# Designing a Minibinder for a Roadblock/LC7 Protein

The target was a Roadblock/LC7 domain-containing protein from Actinomycetota. Its site combined a helix rich in aromatic residues, a hydrophobic loop and several outlying aspartates.

Target sequence: MNAHAKHEGLPGEELGMPIDPGLDPAHEAEILVLTPRAPEPNDGIEMDADIAEYWELWSEQIGHALVPVLEKLEKSLPGFASAMICTADGFNLCTLGVEEEQVTRLSAMTSSLHSIADVMSTSVHEGDELLDVLSLSNGSSSTVLMAIRHLIIGQVLLWVTAENDTLGALLMRARVAARDVSSILRDR

The first working design was a helical minibinder of 66 residues: SRRARRRERERKVNRTFIKHLKKAKQTDDEDEKEKIANEMLDQLRELGMSDDELADARDFFEMFIN

Predicted structure:
């Protein structure tokens, strides 16, 4: 969904295009624009059928252990709107403030967004360090996605949205929540 | 690539864990659960887990078998 193309109405624009002063440079770092050729959100269906039969039980037990993290996060953010923890494969573990009919879709979309951003990040940097954090900002709303590595699960994703909190405050609280997730899951 | 190899190993680890967890939940026999856990750890060792990582995997497994 990221638009890389030129989108001005001036045909044949060469090198040296003027910089539009109407864009606020301070806000550009908070917006992630995905390319239109990004993968579709269906990564959660790669699991073996045998293993998928037990996912609900295993994910429910993990999700129950993680609920206190989301409750603490809610209390720490005056503008808290919603939060969710899922796997990098798009399986939901727990939510707070998310409508039930949206949970599966949001988990799959979060997984796909992370996958695209992870590929983009490793294309820019040497090595294969995993993507750590994404942030989105639109108007008074800020969203943070944190990725947490786990020895067994692989990657766990924390998604949190808040209204009228600064991005810095949201990032700080999301980092605390990510540490709490690691502690509960005993990440080394 | 190194990234692709890491992701493939992560999938094998996850599948191994869930497979043995499923087996362990199908029995109430504590000796059988112990045998299943040791089989899991042997397979995780073959996937490259260190002794410290195996101890962590064992602890995580025990969170779910009861």
């Amino acid at each position: 969904m990221n638009a890389h193309a030129k989108h001005e109405g001036l045909p044949g624009e060469e090198l040296g295009m003027p910089i539009d002063p109407g864009l606020d440079p301070a806000h550009e770092a908070e917006i992630l624009v995905l390319t239109p050729r990004a993968p579709e959100p269906n990564d959660g269906i790669e699991m073996d059928a045998d293993i998928a039969e037990y996912w609900e039980l295993w994910s429910e037990q993990i999700g129950h252990a993680l609920v206190p993290v989301l409750e603490k996060l809610e209390k720490s953010l005056p503008g808290f709107a919603s939060a969710m923890i899922c796997t990098a494969d798009g399986f939901n573990l727990c939510t707070l403030g998310v409508e039930e009919e949206q949970v599966t879709r949001l988990s799959a979309m979060t997984s796909s967004l992370h996958s695209i951003a992870d590929v983009m990040s490793t294309s820019v940097h040497e090595g294969d360090e995993l993507l750590d954090v994404l942030s989105l900002s639109n108007g008074s709303s800020s969203t943070v996605l944190m990725a947490i590595r786990h020895l067994i699960i692989g990657q766990v994703l924390l998604w949190v949205t808040a209204e009228n909190d600064t991005l810095g405050a949201l990032l700080m609280r999301a980092r605390v929540a990510a540490r709490d997730v690691s502690s509960i899951l005993r990440d080394r | 690539s190194r990234r692709a190899r890491r992701r493939e190993r992560e999938r094998k680890v996850n599948r191994t864990f869930i497979k043995h967890l499923k087996k362990a939940k199908q029995t109430d026999d504590e000796d059988e659960k112990e045998k299943i856990a040791n089989e899991m750890l042997d397979q995780l060792r073959e996937l490259g887990m260190s002794d410290d990582e195996l101890a962590d995997a064992r602890d995580f497994f025990e969170m779910f078998i009861n």

Every structure described here was computed, and every verdict on binding came from a prediction of the interface, not a measurement.

## The first half of helix 1

According to the structural model, changing binder arginine 7 to histidine left binding about the same. Its salt bridge to target Asp118 disappeared, but binder Arg3 took over that partner, perhaps offsetting the loss. The change was not kept.

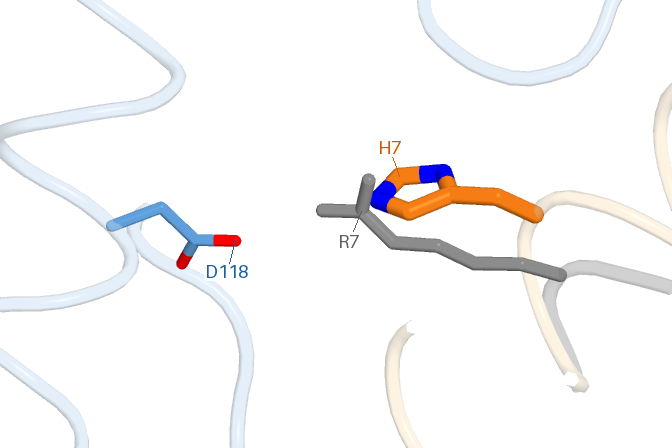
Arginine 7 to histidine near target Asp118, with the old side chain gray, the new one orange and target residues blue. Throughout, dashed lines are the polar contacts of just the one model drawn; the description keeps to bonds found in a majority of the models.

With binder arginine 3 changed to asparagine, the target was predicted to be engaged about as well as by the working design. Arg3 had rested against target Thr122, whereas Asn3 only grazed Asp118, Val119 and Thr122, so the original contact probably contributed little. Arginine stayed.

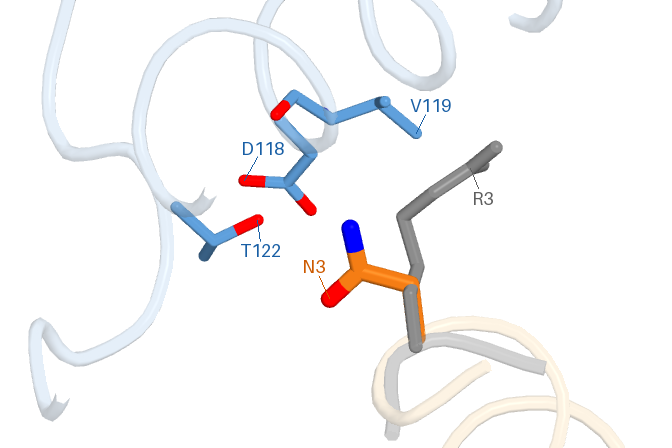
Arginine 3 to asparagine, beside target Asp118, Val119 and Thr122.

The next trial changed binder asparagine 14 to valine, and predicted binding was on par with that of the working design. A hydrogen bond to the backbone of target Ile152 gave way to nonpolar contact with Ile153. This apparently even exchange was not adopted.

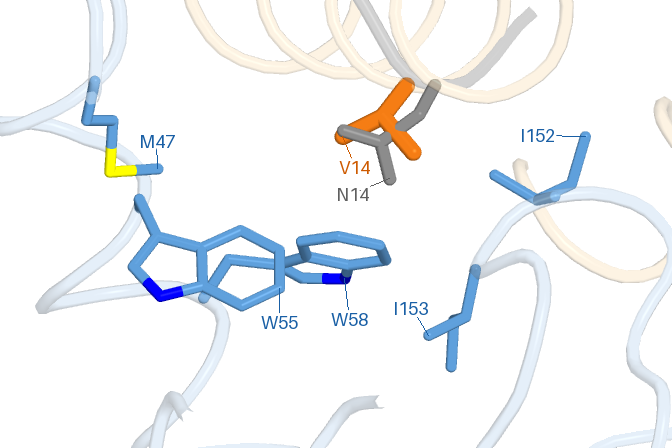
Asparagine 14 to valine, with target Trp55, Ile152 and Ile153.

## The interface along helices 1 and 3

In the model, changing binder lysine 25 to valine decreased binding. The lysine, farther along helix 1, had no stable partner, while valine met target Tyr54. That added contact did not explain the decline.

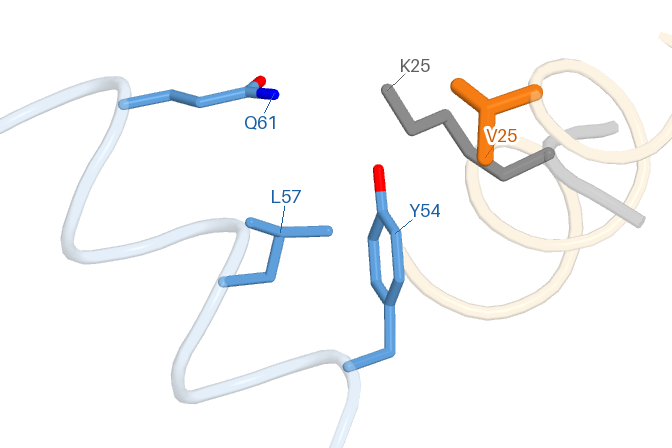
Lysine 25 to valine, near target Tyr54, Leu57 and Gln61.

With binder phenylalanine 60 changed to alanine, predicted engagement was far worse than for the working design. From helix 3, the ring had touched target Trp58, His150, Ile152 and Ile153, bridging the aromatic helix and the hydrophobic loop. A methyl group presumably could not fill that space, and the variant could not be placed reliably on the target.

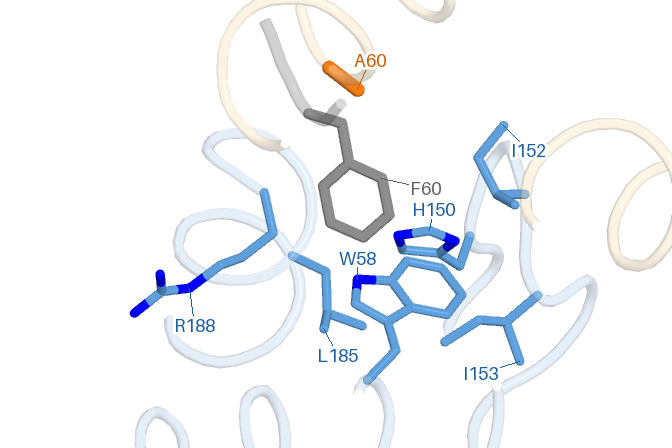
Phenylalanine 60 to alanine, among target Trp58, His150, Ile152 and Ile153.

Binder lysine 25 to isoleucine was assessed next, and its computed binding was weaker than that of the working design. Neither side chain held a lasting contact with the target. Isoleucine and valine both branch at the beta carbon, which may have suited this part of the helix poorly.

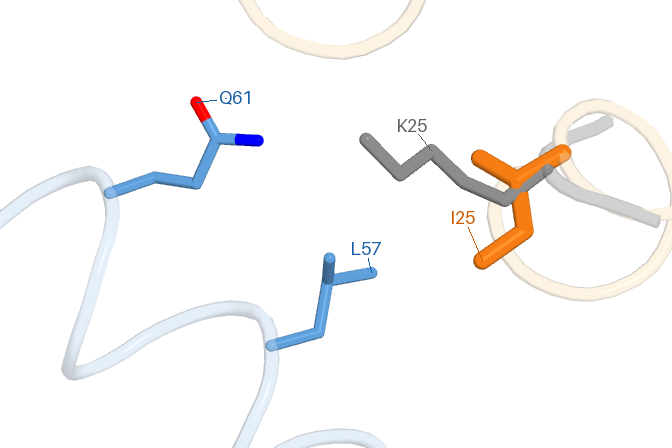
Lysine 25 to isoleucine, near target Leu57 and Gln61.

The model indicated that changing binder arginine 3 to tyrosine reduced binding. The ring lay against target Ser115, Asp118 and Val119 instead of Thr122. Among other shifts, binder Arg2 lost target Asp128 and binder Phe64 lost target Gln61, suggesting that accommodating the ring disturbed the fit elsewhere.

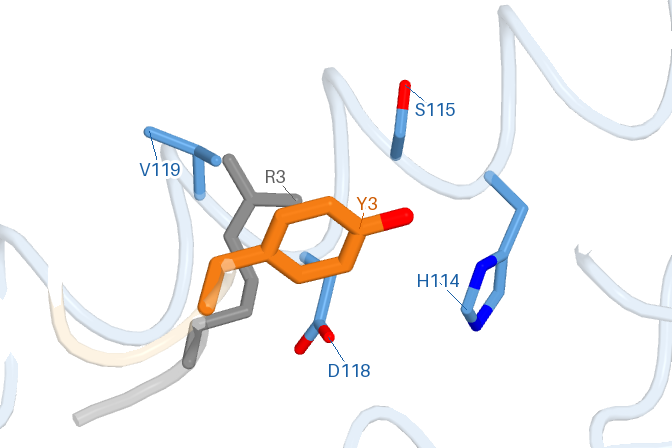
Arginine 3 to tyrosine, beside target Ser115, Asp118 and Val119.

With binder glutamate 53 changed to tryptophan, the target was predicted to be engaged much less well than by the working design. Glu53, in helix 3, had leaned on target Leu151, but the variant had no dependable binding position. The rigid indole may have been too bulky beside the target's loop.

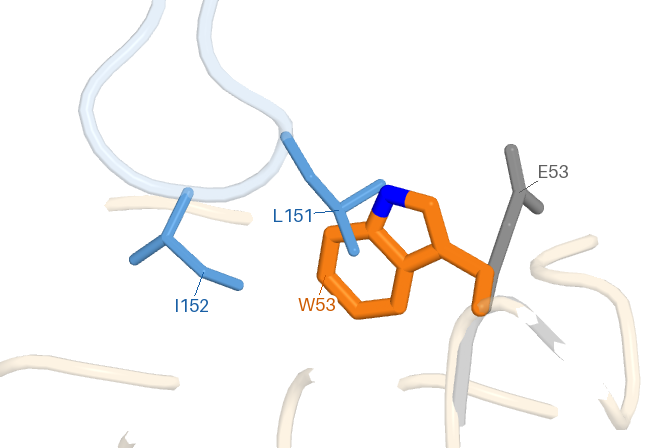
Glutamate 53 to tryptophan, overlaid on the earlier pose near target Leu151 and Ile152.

For binder lysine 22 to glutamate, predicted binding was weaker than that of the working design. This helix 1 position still touched target Tyr54 but lost its salt bridge to Asp50. Replacing a complementary charge with a like charge was the likely cost.

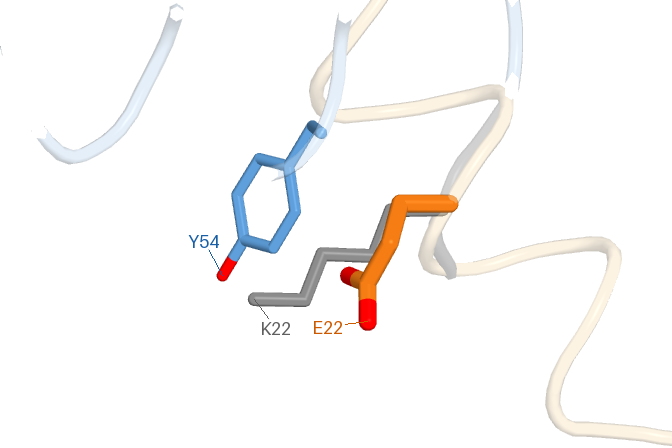
Lysine 22 to glutamate, beside target Tyr54.

According to the model, changing binder phenylalanine 17 to methionine sharply decreased binding. Phe17 had reached from helix 1 to target Trp58 and Ile152, and without it no trustworthy arrangement of the complex emerged. Methionine is also hydrophobic, so the ring's broad, rigid shape probably mattered.

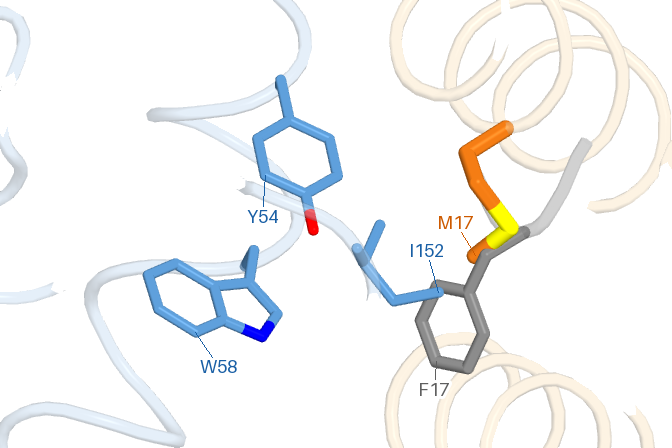
Phenylalanine 17 to methionine, with target Tyr54, Trp58 and Ile152.

With binder phenylalanine 60 changed to methionine, modelled engagement fell far below that of the working design. As with alanine, the binder's placement became uncertain. Even a long nonpolar chain apparently could not replace the ring between target Trp58 and the loop. The starting sequence remained the working design.

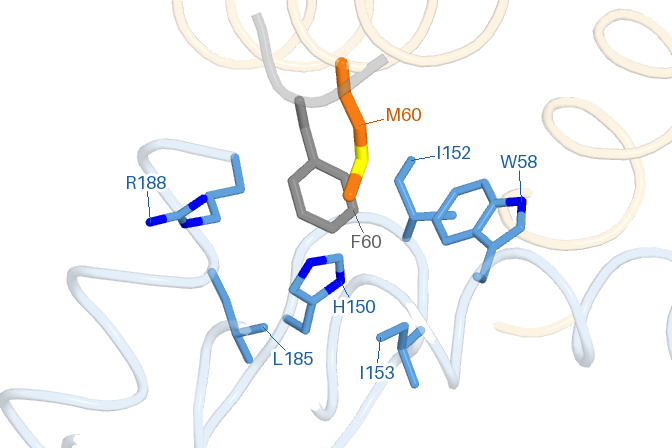
Phenylalanine 60 to methionine, among target Trp58, His150, Ile152 and Ile153.

## Opposite the target's aromatic helix

Binder asparagine 14 to leucine came next, and its predicted binding was stronger than that of the working design. The hydrogen bond to the backbone of target Ile152 was lost, and leucine settled against Trp55. Since valine had brought no gain, hydrophobicity alone seemed insufficient; leucine's longer reach and greater preference for helices may have made the difference. This variant became the working design.

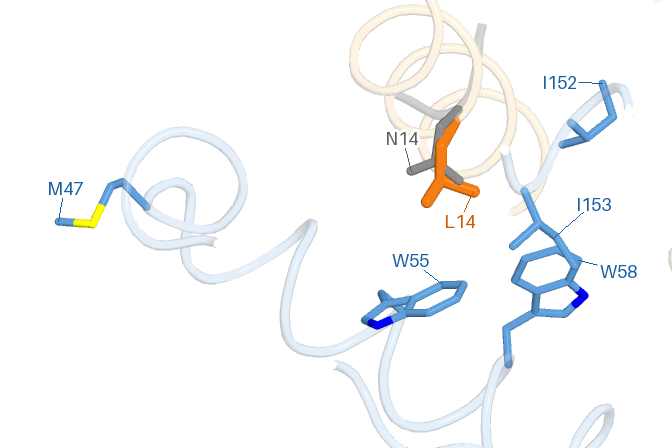
Asparagine 14 to leucine, with target Trp55, Ile152 and Ile153.

In the structural model, changing binder lysine 25 to serine increased binding further. With Leu14 present, Lys25 touched target Tyr54, and serine did too, so the contacts offered no clear explanation. A small polar residue may have fitted this edge best, although valine and isoleucine had been tested only alongside Asn14. Ser25 joined Leu14 in the working design.

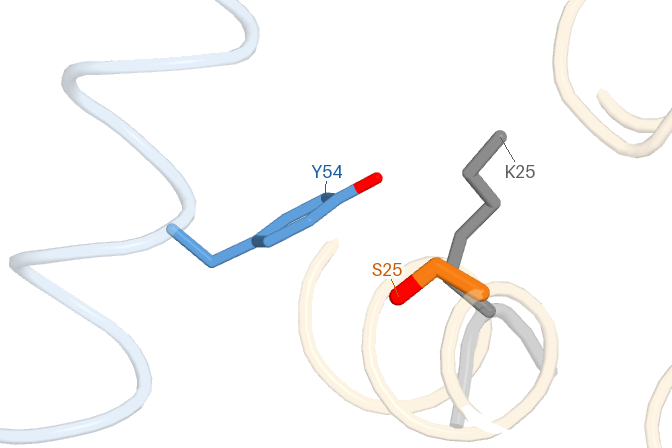
Lysine 25 to serine, beside target Tyr54.

With binder isoleucine 18 changed to valine, predicted engagement was worse than for the new working design. Ile18 had contacted target Tyr54, Trp55 and Trp58. Valine, one carbon smaller, gained Ile51 but lost Trp55, again suggesting the value of reaching that tryptophan. Isoleucine was retained.

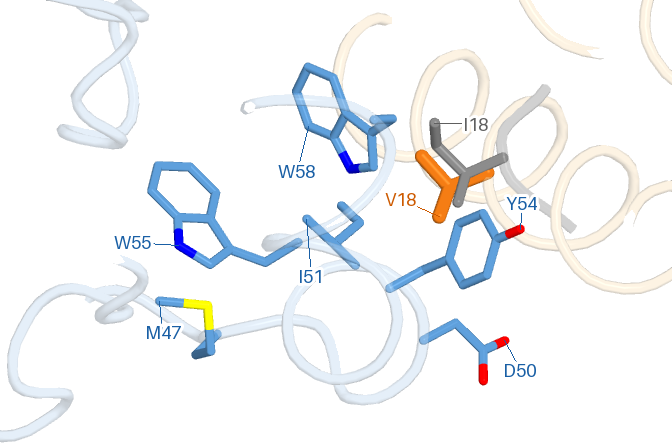
Isoleucine 18 to valine, among target Ile51, Tyr54, Trp55 and Trp58.

## The binder's loop and the adjoining helix 3

For binder methionine 49 to valine, computed binding was weaker than that of the working design. Methionine had extended from the binder's loop to lie against target Leu151. Valine only brushed that residue, probably because it was too short.

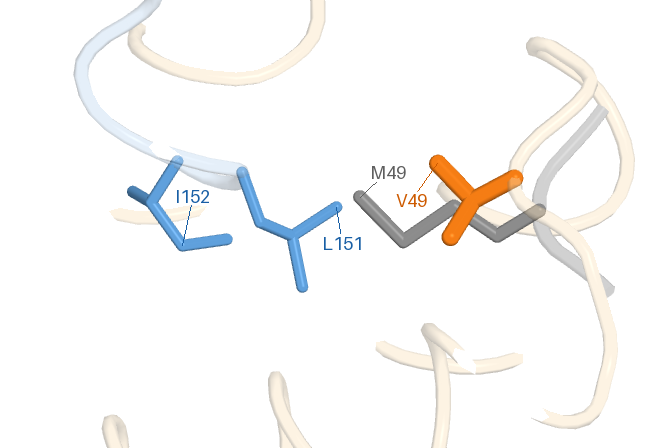
Methionine 49 to valine, near target Leu151 and Ile152.

According to the model, changing binder serine 50 to threonine left binding essentially unaffected. Neither residue made a persistent target contact from this loop position, consistent with an extra methyl group mattering little. Serine stayed.

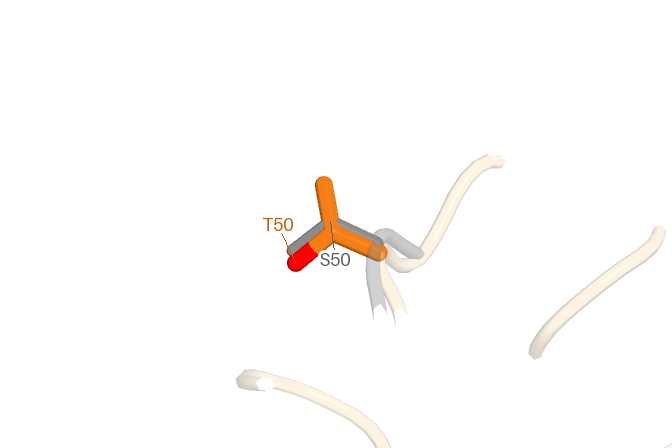
Serine 50 to threonine, with no target residue close enough to draw.

With binder alanine 57 changed to glutamate, the target was predicted to be engaged far less well than by the working design. Alanine, in helix 3, had lightly touched target Leu151 and Ile152, and glutamate pressed more fully against both. Holding a carboxylate against nonpolar side chains probably cost it favorable contact with water.

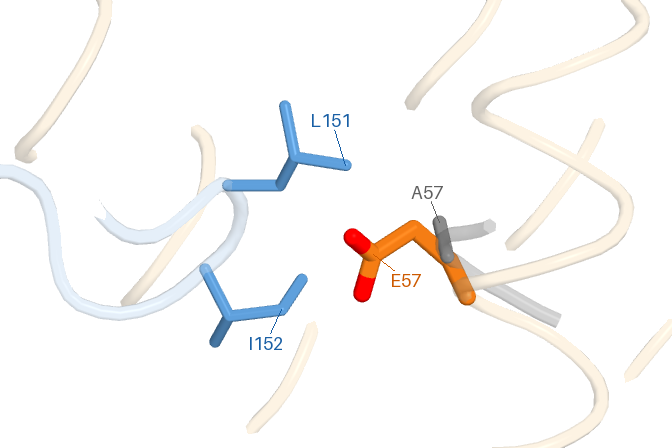
Alanine 57 to glutamate, beside target Leu151 and Ile152.

## The interface as a whole

The best design carried two changes, asparagine 14 to leucine and lysine 25 to serine. It was predicted to bind far better than the starting design, and its interface was modelled with confidence.

Final sequence: SRRARRRERERKVLRTFIKHLKKASQTDDEDEKEKIANEMLDQLRELGMSDDELADARDFFEMFIN

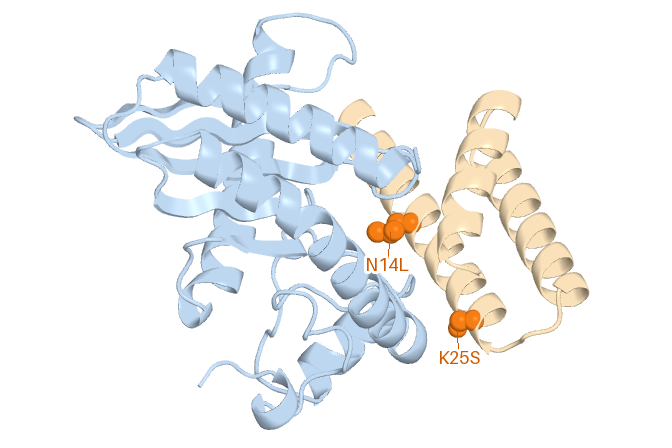
The final complex, with the target pale blue, the binder pale orange and the changed side chains as orange spheres.

The predictions favored a binder built around Phe17 and Phe60, whose rings both linked target Trp58 to Ile152. Around them, they favored nonpolar side chains with enough reach: binder Leu14 and Ile18 for target Trp55, and binder Met49 for target Leu151. At the edge, they preferred a positive charge at binder position 22, opposite target Asp50, and a small serine at binder position 25.

Binder positions 3, 7 and 50 tolerated the polar replacements tried. The predictions argued against removing either central ring, shortening binder residues 18 or 49, or placing tyrosine at 3, an acid at 22 or a beta-branched residue at 25. Beside the target's hydrophobic loop, they strongly disfavored a bulky tryptophan at binder position 53 and a charged glutamate at 57.